The target is a pentapeptide repeat protein from Oscillatoriales, or possibly one domain of it. Its sequence is: MKANGSKKSFFINLKGADLTNANLAGINLGKADLEHAIFEGANLQDADFSQVRNLRVSQIKQAVNWQSARYHQSLQQELGIANY

The site is made of loops, mostly in the N-terminal half of the chain, where hydrophobic side chains lie among polar residues and exposed backbone. The binder is a nanobody of 126 residues, which starts as: QVQLVESGGGSVQAGGSLRLSCAASGNTSNINILGWFRQAPGKEREGVAALIKKIGYAYYADSVKGRFTVSLDNAKNTVYLQMNSLKPEDTALYYCAATVSYPRGGSSPTGFTTYWGQGTQVTVSA

Residues are numbered sequentially along each chain, not by an antibody scheme. Every structure and outcome here reflects a computed view of the interface, and none comes from a laboratory measurement.

In the starting design, CDR1 lies against target I12 and I27 to L29, CDR2 follows the stretch from target N13 to A25, and CDR3 reaches target N28, G30, K31, Q51 and R70. Framework residues cover target F10 to I12. All substitutions are in the binder, and each trial builds on the best design so far.

In trial 1, incorporating K54P is predicted to reduce affinity. Binder K54, in CDR2, forms a hydrogen bond to the backbone of target A25. Proline cannot donate that bond and also restricts the shape of the loop. Either effect could matter, but the variant cannot be placed reliably on the target, so its contacts are unknown.

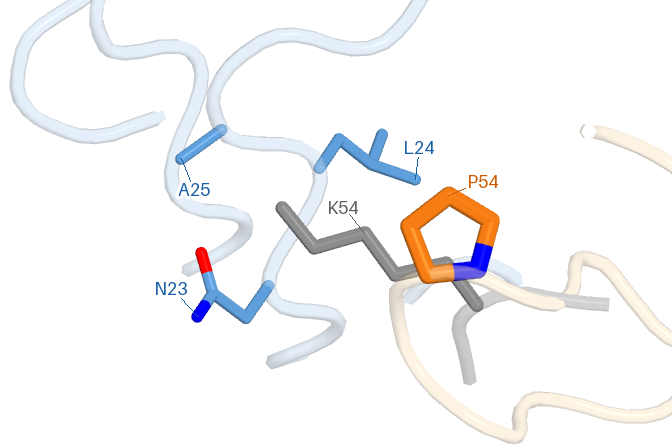
K54P is shown beside target N23, L24 and A25, with the old side chain gray, the new one orange and the target's residues blue. In every panel, a dashed line is a polar contact in that particular model; a bond that most other predictions lack is treated as absent in the text.

For the Y59L+F112Y variant of trial 2, we expect weaker binding than for the starting design. Binder Y59, in CDR2, rests on target N13, L14 and A17 and hydrogen-bonds to the backbone of K15. Binder F112, in CDR3, lies against target G30, K31 and Q51. No dependable binding geometry emerges, and the cost of removing one ring cannot be separated from that of adding a hydroxyl to the other.

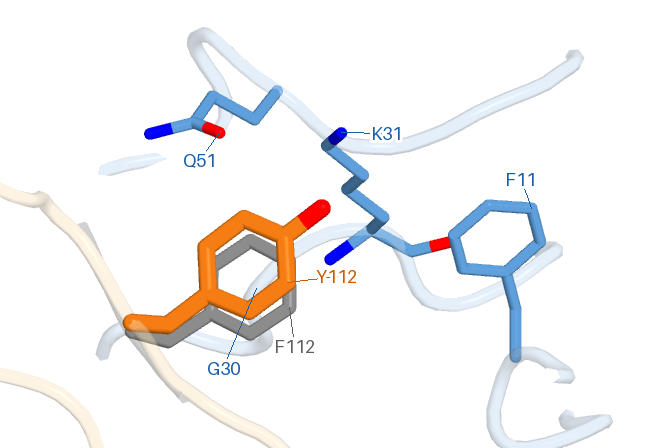
F112Y is shown near target F11, G30, K31 and Q51, with the variant laid onto the earlier design's pose.

Trial 3 compares T99V+P109Y with the starting design, and the better predicted binder is the variant. Both positions are in CDR3. Binder T99 only grazes target I12, while valine also brushes N28, L29 and G30. Binder P109 has no steady partner, whereas tyrosine lies against target R70. Aromatic rings pair well with arginine, and valine suits nonpolar neighbors, so either change may contribute. Both are carried forward.

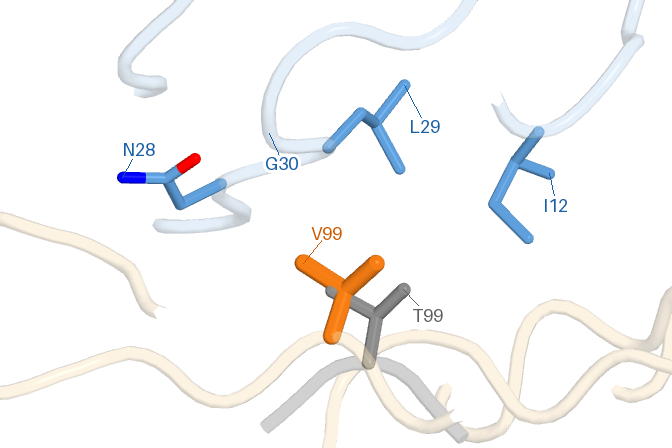
T99V is shown with target I12, N28, L29 and G30.

In trial 4, introducing Y57H+F112V lowers the predicted affinity. At binder position 57 in CDR2, histidine keeps tyrosine's hydrogen bond to the backbone of target D18 and its packing with D18 and L19, but loses A17. Binder V112 retains target N28 and G30 but falls short of K31 and Q51. A new contact between binder I52 and target L29 apparently does not compensate for these losses.

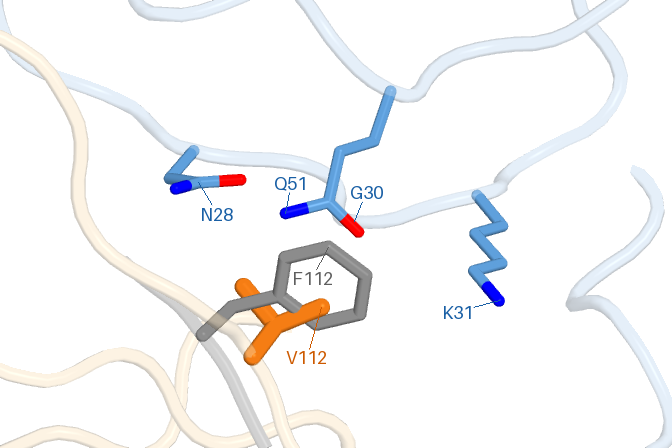
F112V is shown with target N28, G30, K31 and Q51.

For Y57L, in trial 5's sister position of the same loop, see below; trial 5 itself makes I55Y+S101Q, and we expect far weaker binding than for the best design so far. Binder I55, in CDR2, lightly contacts target L19 and A22 to L24, and binder S101, in CDR3, just reaches target N28. Both replacements are larger and might crowd the interface, but the variant's placement is too uncertain to show this.

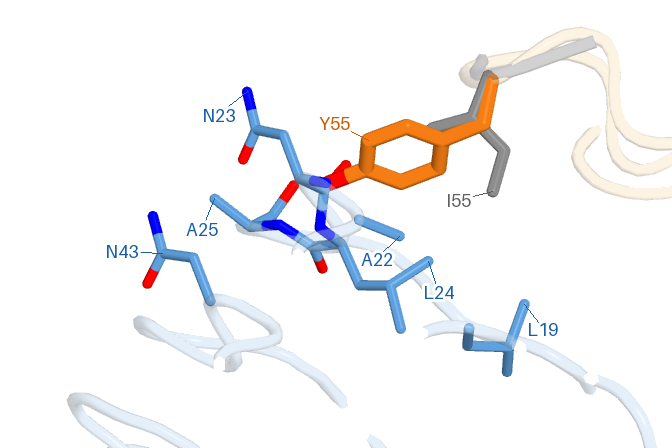
I55Y is shown near target L19, A22 to A25 and N43, with the variant laid onto the earlier design's pose.

Trial 6 sets K54N+F112G against the best design so far, which is predicted to remain by far the better binder. Binder K54 touches target N23 and bonds to the A25 backbone, which a shorter asparagine may not reach. Glycine removes the ring that covers target N28, G30, K31 and Q51. The variant has no convincing docked arrangement, and neither substitution can be blamed alone.

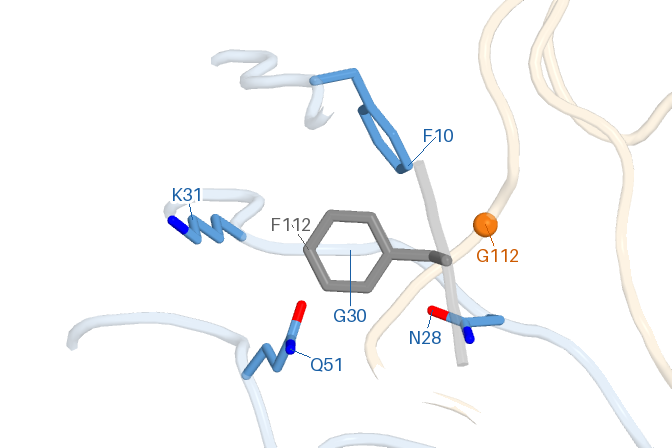
F112G is shown with target F10, N28, G30, K31 and Q51.

In trial 7, incorporating Y57L is expected to reduce affinity. Leucine keeps contact with target L19 but gives up A17 and D18, including the hydrogen bond to the D18 backbone. This suggests that a purely hydrophobic side chain is a poor match beside this acidic residue.

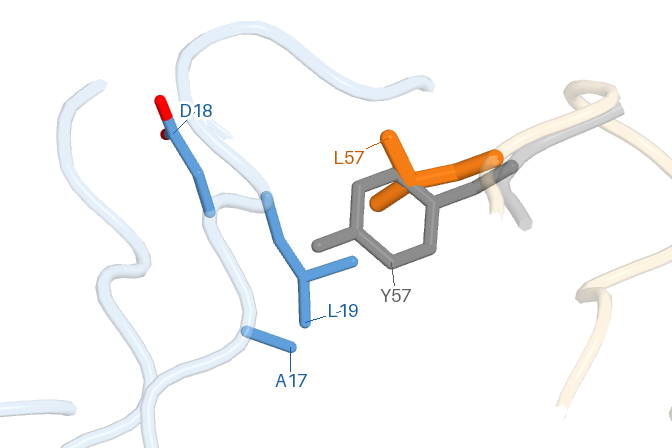
Y57L is shown with target A17, D18 and L19.

For Y57H+S108T, in trial 8, modelled binding is weaker than that of the best design so far. Here histidine holds none of tyrosine's contacts with target A17 to L19, and binder F112 loses target N28. Binder position 108, in CDR3, has no steady partner before or after. The contacts point toward position 57, although an effect of threonine on the loop remains possible.

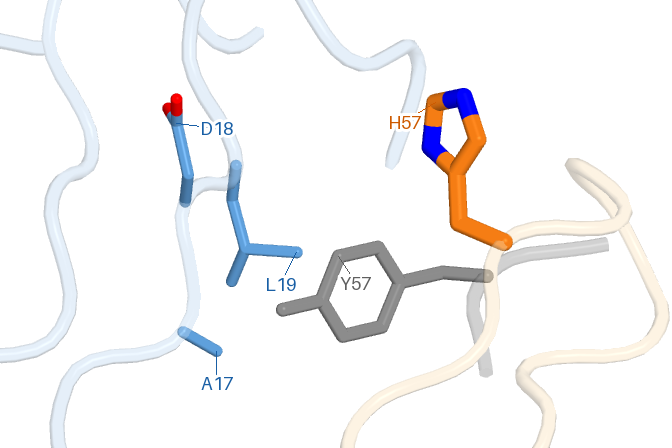
Y57H is shown with target A17, D18 and L19.

Between the F112L variant of trial 9 and the best design so far, the prediction favors the latter. Leucine reaches target N28 and G30 but not K31 or Q51. Binder N32 also loses its packing with target I27, and binder F37 with target F11, though binder T114 gains target F10. This single substitution suggests that the size and shape of the phenyl ring matter beyond its hydrophobicity.

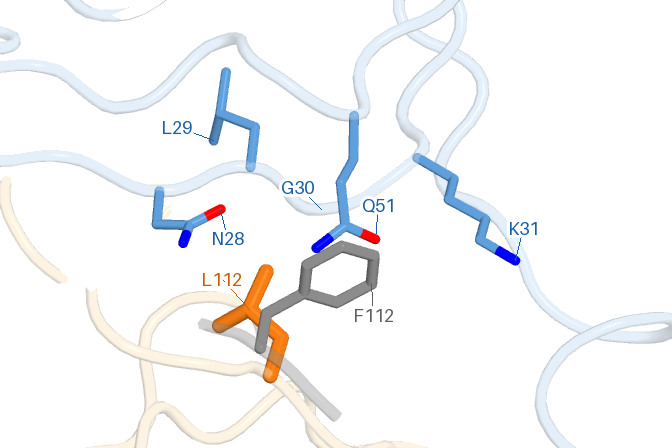
F112L is shown with target N28 to K31 and Q51.

In trial 10, incorporating T114E is predicted to boost affinity. Binder T114, in CDR3, makes no lasting contact, whereas glutamate lies against target F10 and hydrogen-bonds to its backbone. The longer side chain probably spans a gap that threonine cannot, offering methylene groups for packing and a carboxylate as an acceptor. T114E is carried forward.

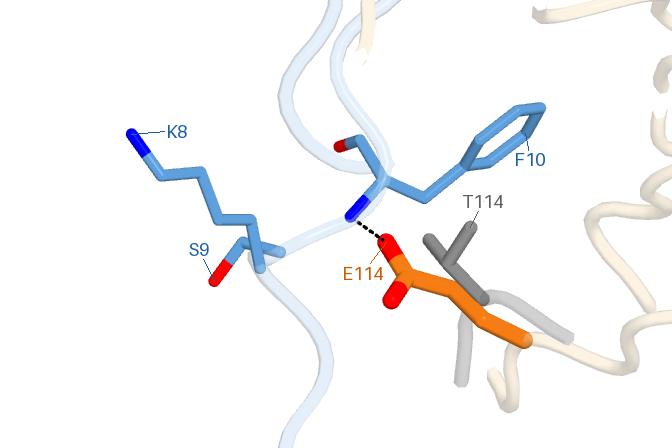
T114E is shown with target K8, S9 and F10.

For F112K, in trial 11, we expect far weaker binding than for the best design so far. The ring's contacts with target N28, G30, K31 and Q51 disappear, and lysine finds no stable replacement. Lost packing is a likely cause, perhaps compounded by repulsion from target K31.

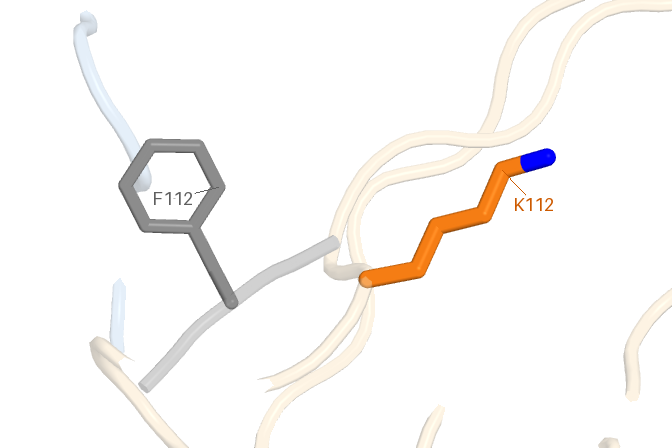
F112K is shown with the old binder laid onto the new pose, where no target residue is close enough to be drawn.

Trial 12 compares I33V+S108P with the best design so far, and the variant is the better predicted binder. In CDR1, valine contacts target I12 and L29 just as isoleucine does. Binder S108 skims target R70, while proline has no steady partner. The contacts do not explain the gain, although proline might stiffen CDR3 in a useful shape. Both substitutions are kept.

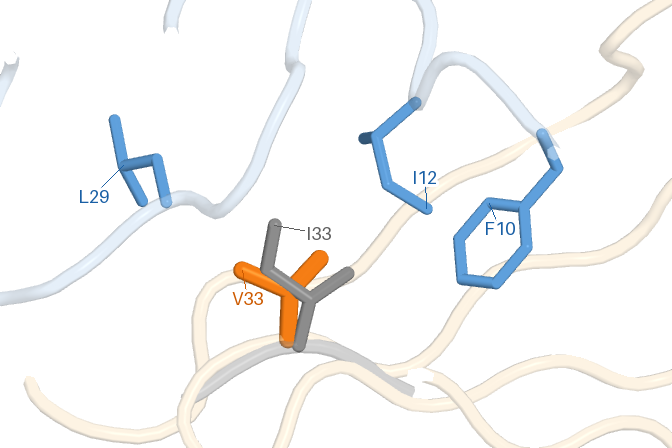
I33V is shown with target F10, I12 and L29.

In trial 13, introducing N32D reduces the computed affinity. At this CDR1 position, aspartate preserves the contact with target I27 and the hydrogen bond to the N28 backbone, but no longer packs against N28. Since the two side chains are nearly the same size, the likely cost is placing a charge where a neutral amide fits.

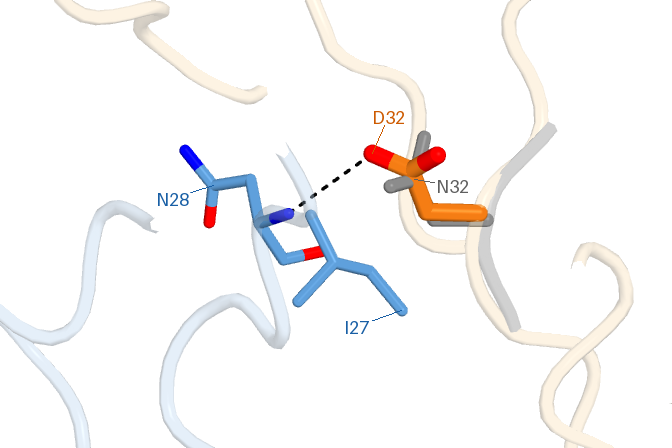
N32D is shown with target I27 and N28.

For Y57K, in trial 14, we expect far stronger binding than for the best design so far. Lysine gives up tyrosine's hydrogen bond and its packing along target A17 to L19, and only grazes D18. Around it, binder G47 gains a backbone hydrogen bond to target N13, binder Y59 trades target N13 for L19, and binder I52 loses target L29. Attraction to the negative charge of target D18, which leucine and a mostly neutral histidine would not supply, may explain the gain together with this rearrangement. Y57K is carried forward.

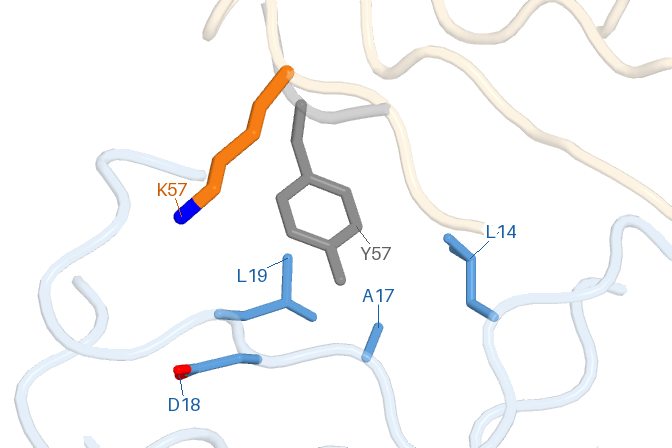
Y57K is shown with target L14, A17, D18 and L19.

Of the G35N+E114V variant in trial 15 and the best design so far, the latter is predicted to bind better. In CDR1, asparagine firms up glycine's slight contact with target I12, but binder V114 loses the hydrogen bond to target S9 and the packing with S9 and F10. Among other shifts, the bond from binder G47 to target N13 disappears. Losing glutamate is a plausible cause, though it is not isolated here.

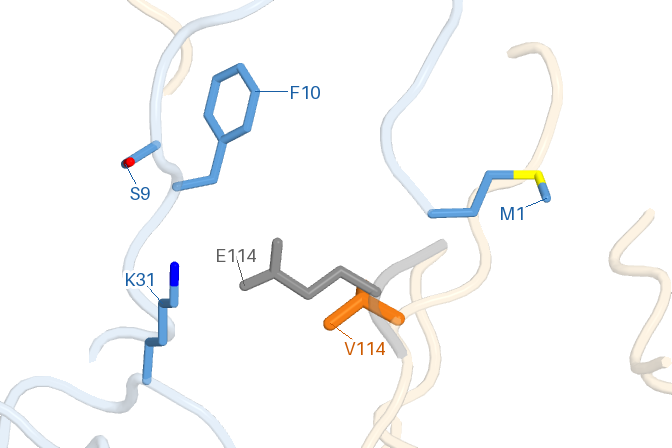
E114V is shown with target M1, S9, F10 and K31.

In trial 16, incorporating Y59R is predicted to reduce affinity sharply. Arginine keeps target L14 and A17 and adds a hydrogen bond to the K15 backbone, but loses L19. Binder G47 also loses its bond to target N13, and binder V99 its contact with target G30. A flexible, charged side chain seems to fit this largely nonpolar patch less well than a ring.

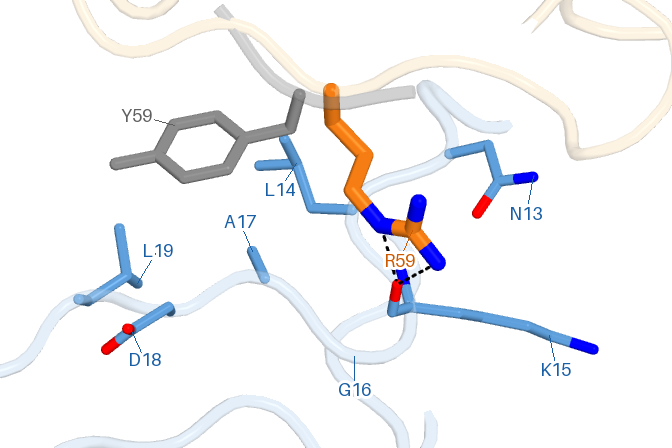
Y59R is shown with target N13 to L19.

For K54S, in trial 17, expected binding is weaker than that of the best design so far. Serine only brushes target N23 and I27, and the hydrogen bond to the A25 backbone is gone. Binder V99 meanwhile shifts from target G30 to I12. Together with the earlier changes at position 54, this suggests a need for a hydrogen bond donor with lysine's reach.

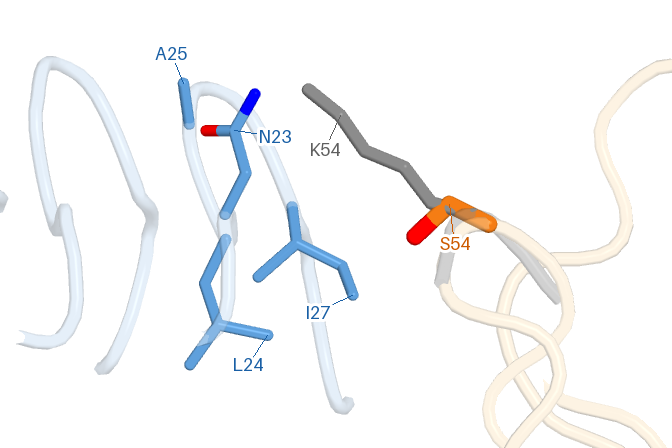
K54S is shown with target N23, L24, A25 and I27.

Trial 18 compares Y59H with the best design so far, and neither is clearly the better predicted binder. Histidine keeps target L14 and A17, loses L19 and bonds to the K15 backbone, while binder Y109 gains target D46, D48 and A69. Arginine makes the same local contacts yet fares much worse, so the compact, mostly neutral ring or the changes elsewhere may make the difference. Binder Y59 is retained.

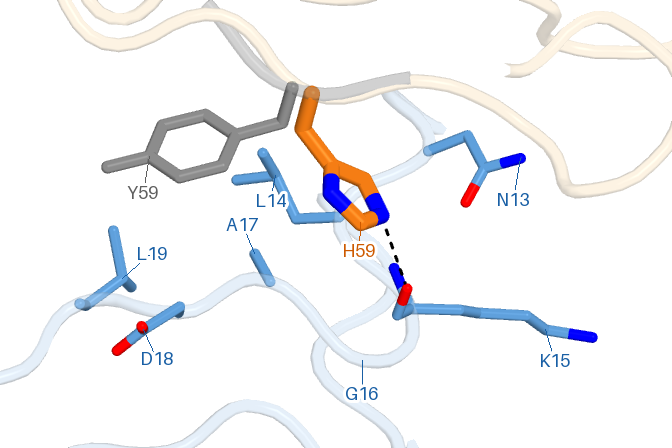
Y59H is shown with target N13 to L19.

In trial 19, introducing N32F+E114D greatly lowers the predicted affinity. Phenylalanine adds bulk beside target I27 and cannot reproduce asparagine's bond to the N28 backbone. Aspartate keeps glutamate's charge but may be too short to reach target S9 and F10. Both explanations are tentative, because the variant has no reliable position on the target.

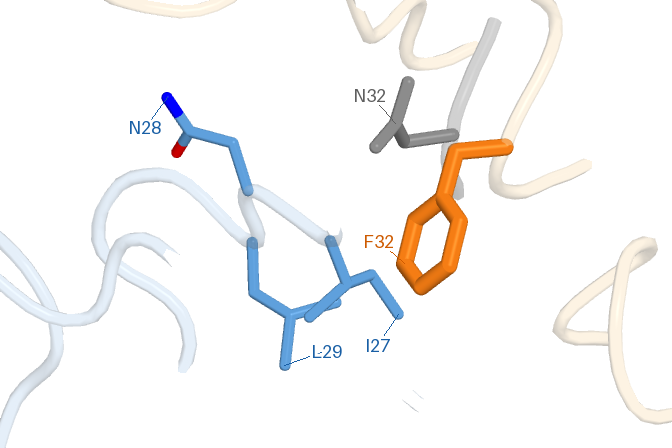
N32F is shown with target I27, N28 and L29.

The best design overall is the one from trial 14, which carries I33V+Y57K+T99V+S108P+P109Y+T114E. It is predicted to bind far better than the starting design, with a confidently modelled interface. Its sequence is: QVQLVESGGGSVQAGGSLRLSCAASGNTSNINVLGWFRQAPGKEREGVAALIKKIGKAYYADSVKGRFTVSLDNAKNTVYLQMNSLKPEDTALYYCAAVVSYPRGGSPYTGFTEYWGQGTQVTVSA

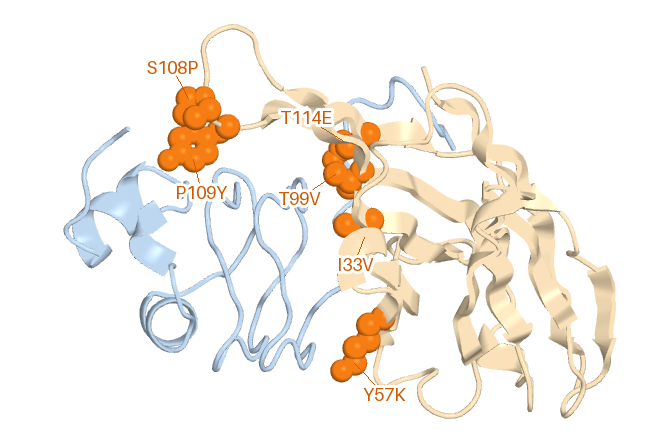
The whole final complex is shown with the target pale blue, the binder pale orange and the side chains that differ from the start as orange spheres.

Against this target, the predictions favor a hydrophobic center bordered by hydrogen bonds, mostly to the target's backbone. Binder V33, F37, A97, V99 and W116 together cover target F10 to I12 and L29. Binder position 112 is best served by phenylalanine, which spans target N28, G30, K31 and Q51, and position 59 by a ring, tyrosine or histidine, over target L14 and A17.

Among the binder's polar positions, the predictions favor a neutral amide at 32 for the backbone of target N28, lysine at 54 for the backbone of target A25, lysine at 57 near target D18, and glutamate at 114 for target S9 and F10. T99V+P109Y and I33V+S108P are supported only as pairs. The changes to avoid, according to the predictions, are a smaller or charged side chain at binder position 112, a short one at 54, a negative charge at 32, leucine at 57 and arginine at 59.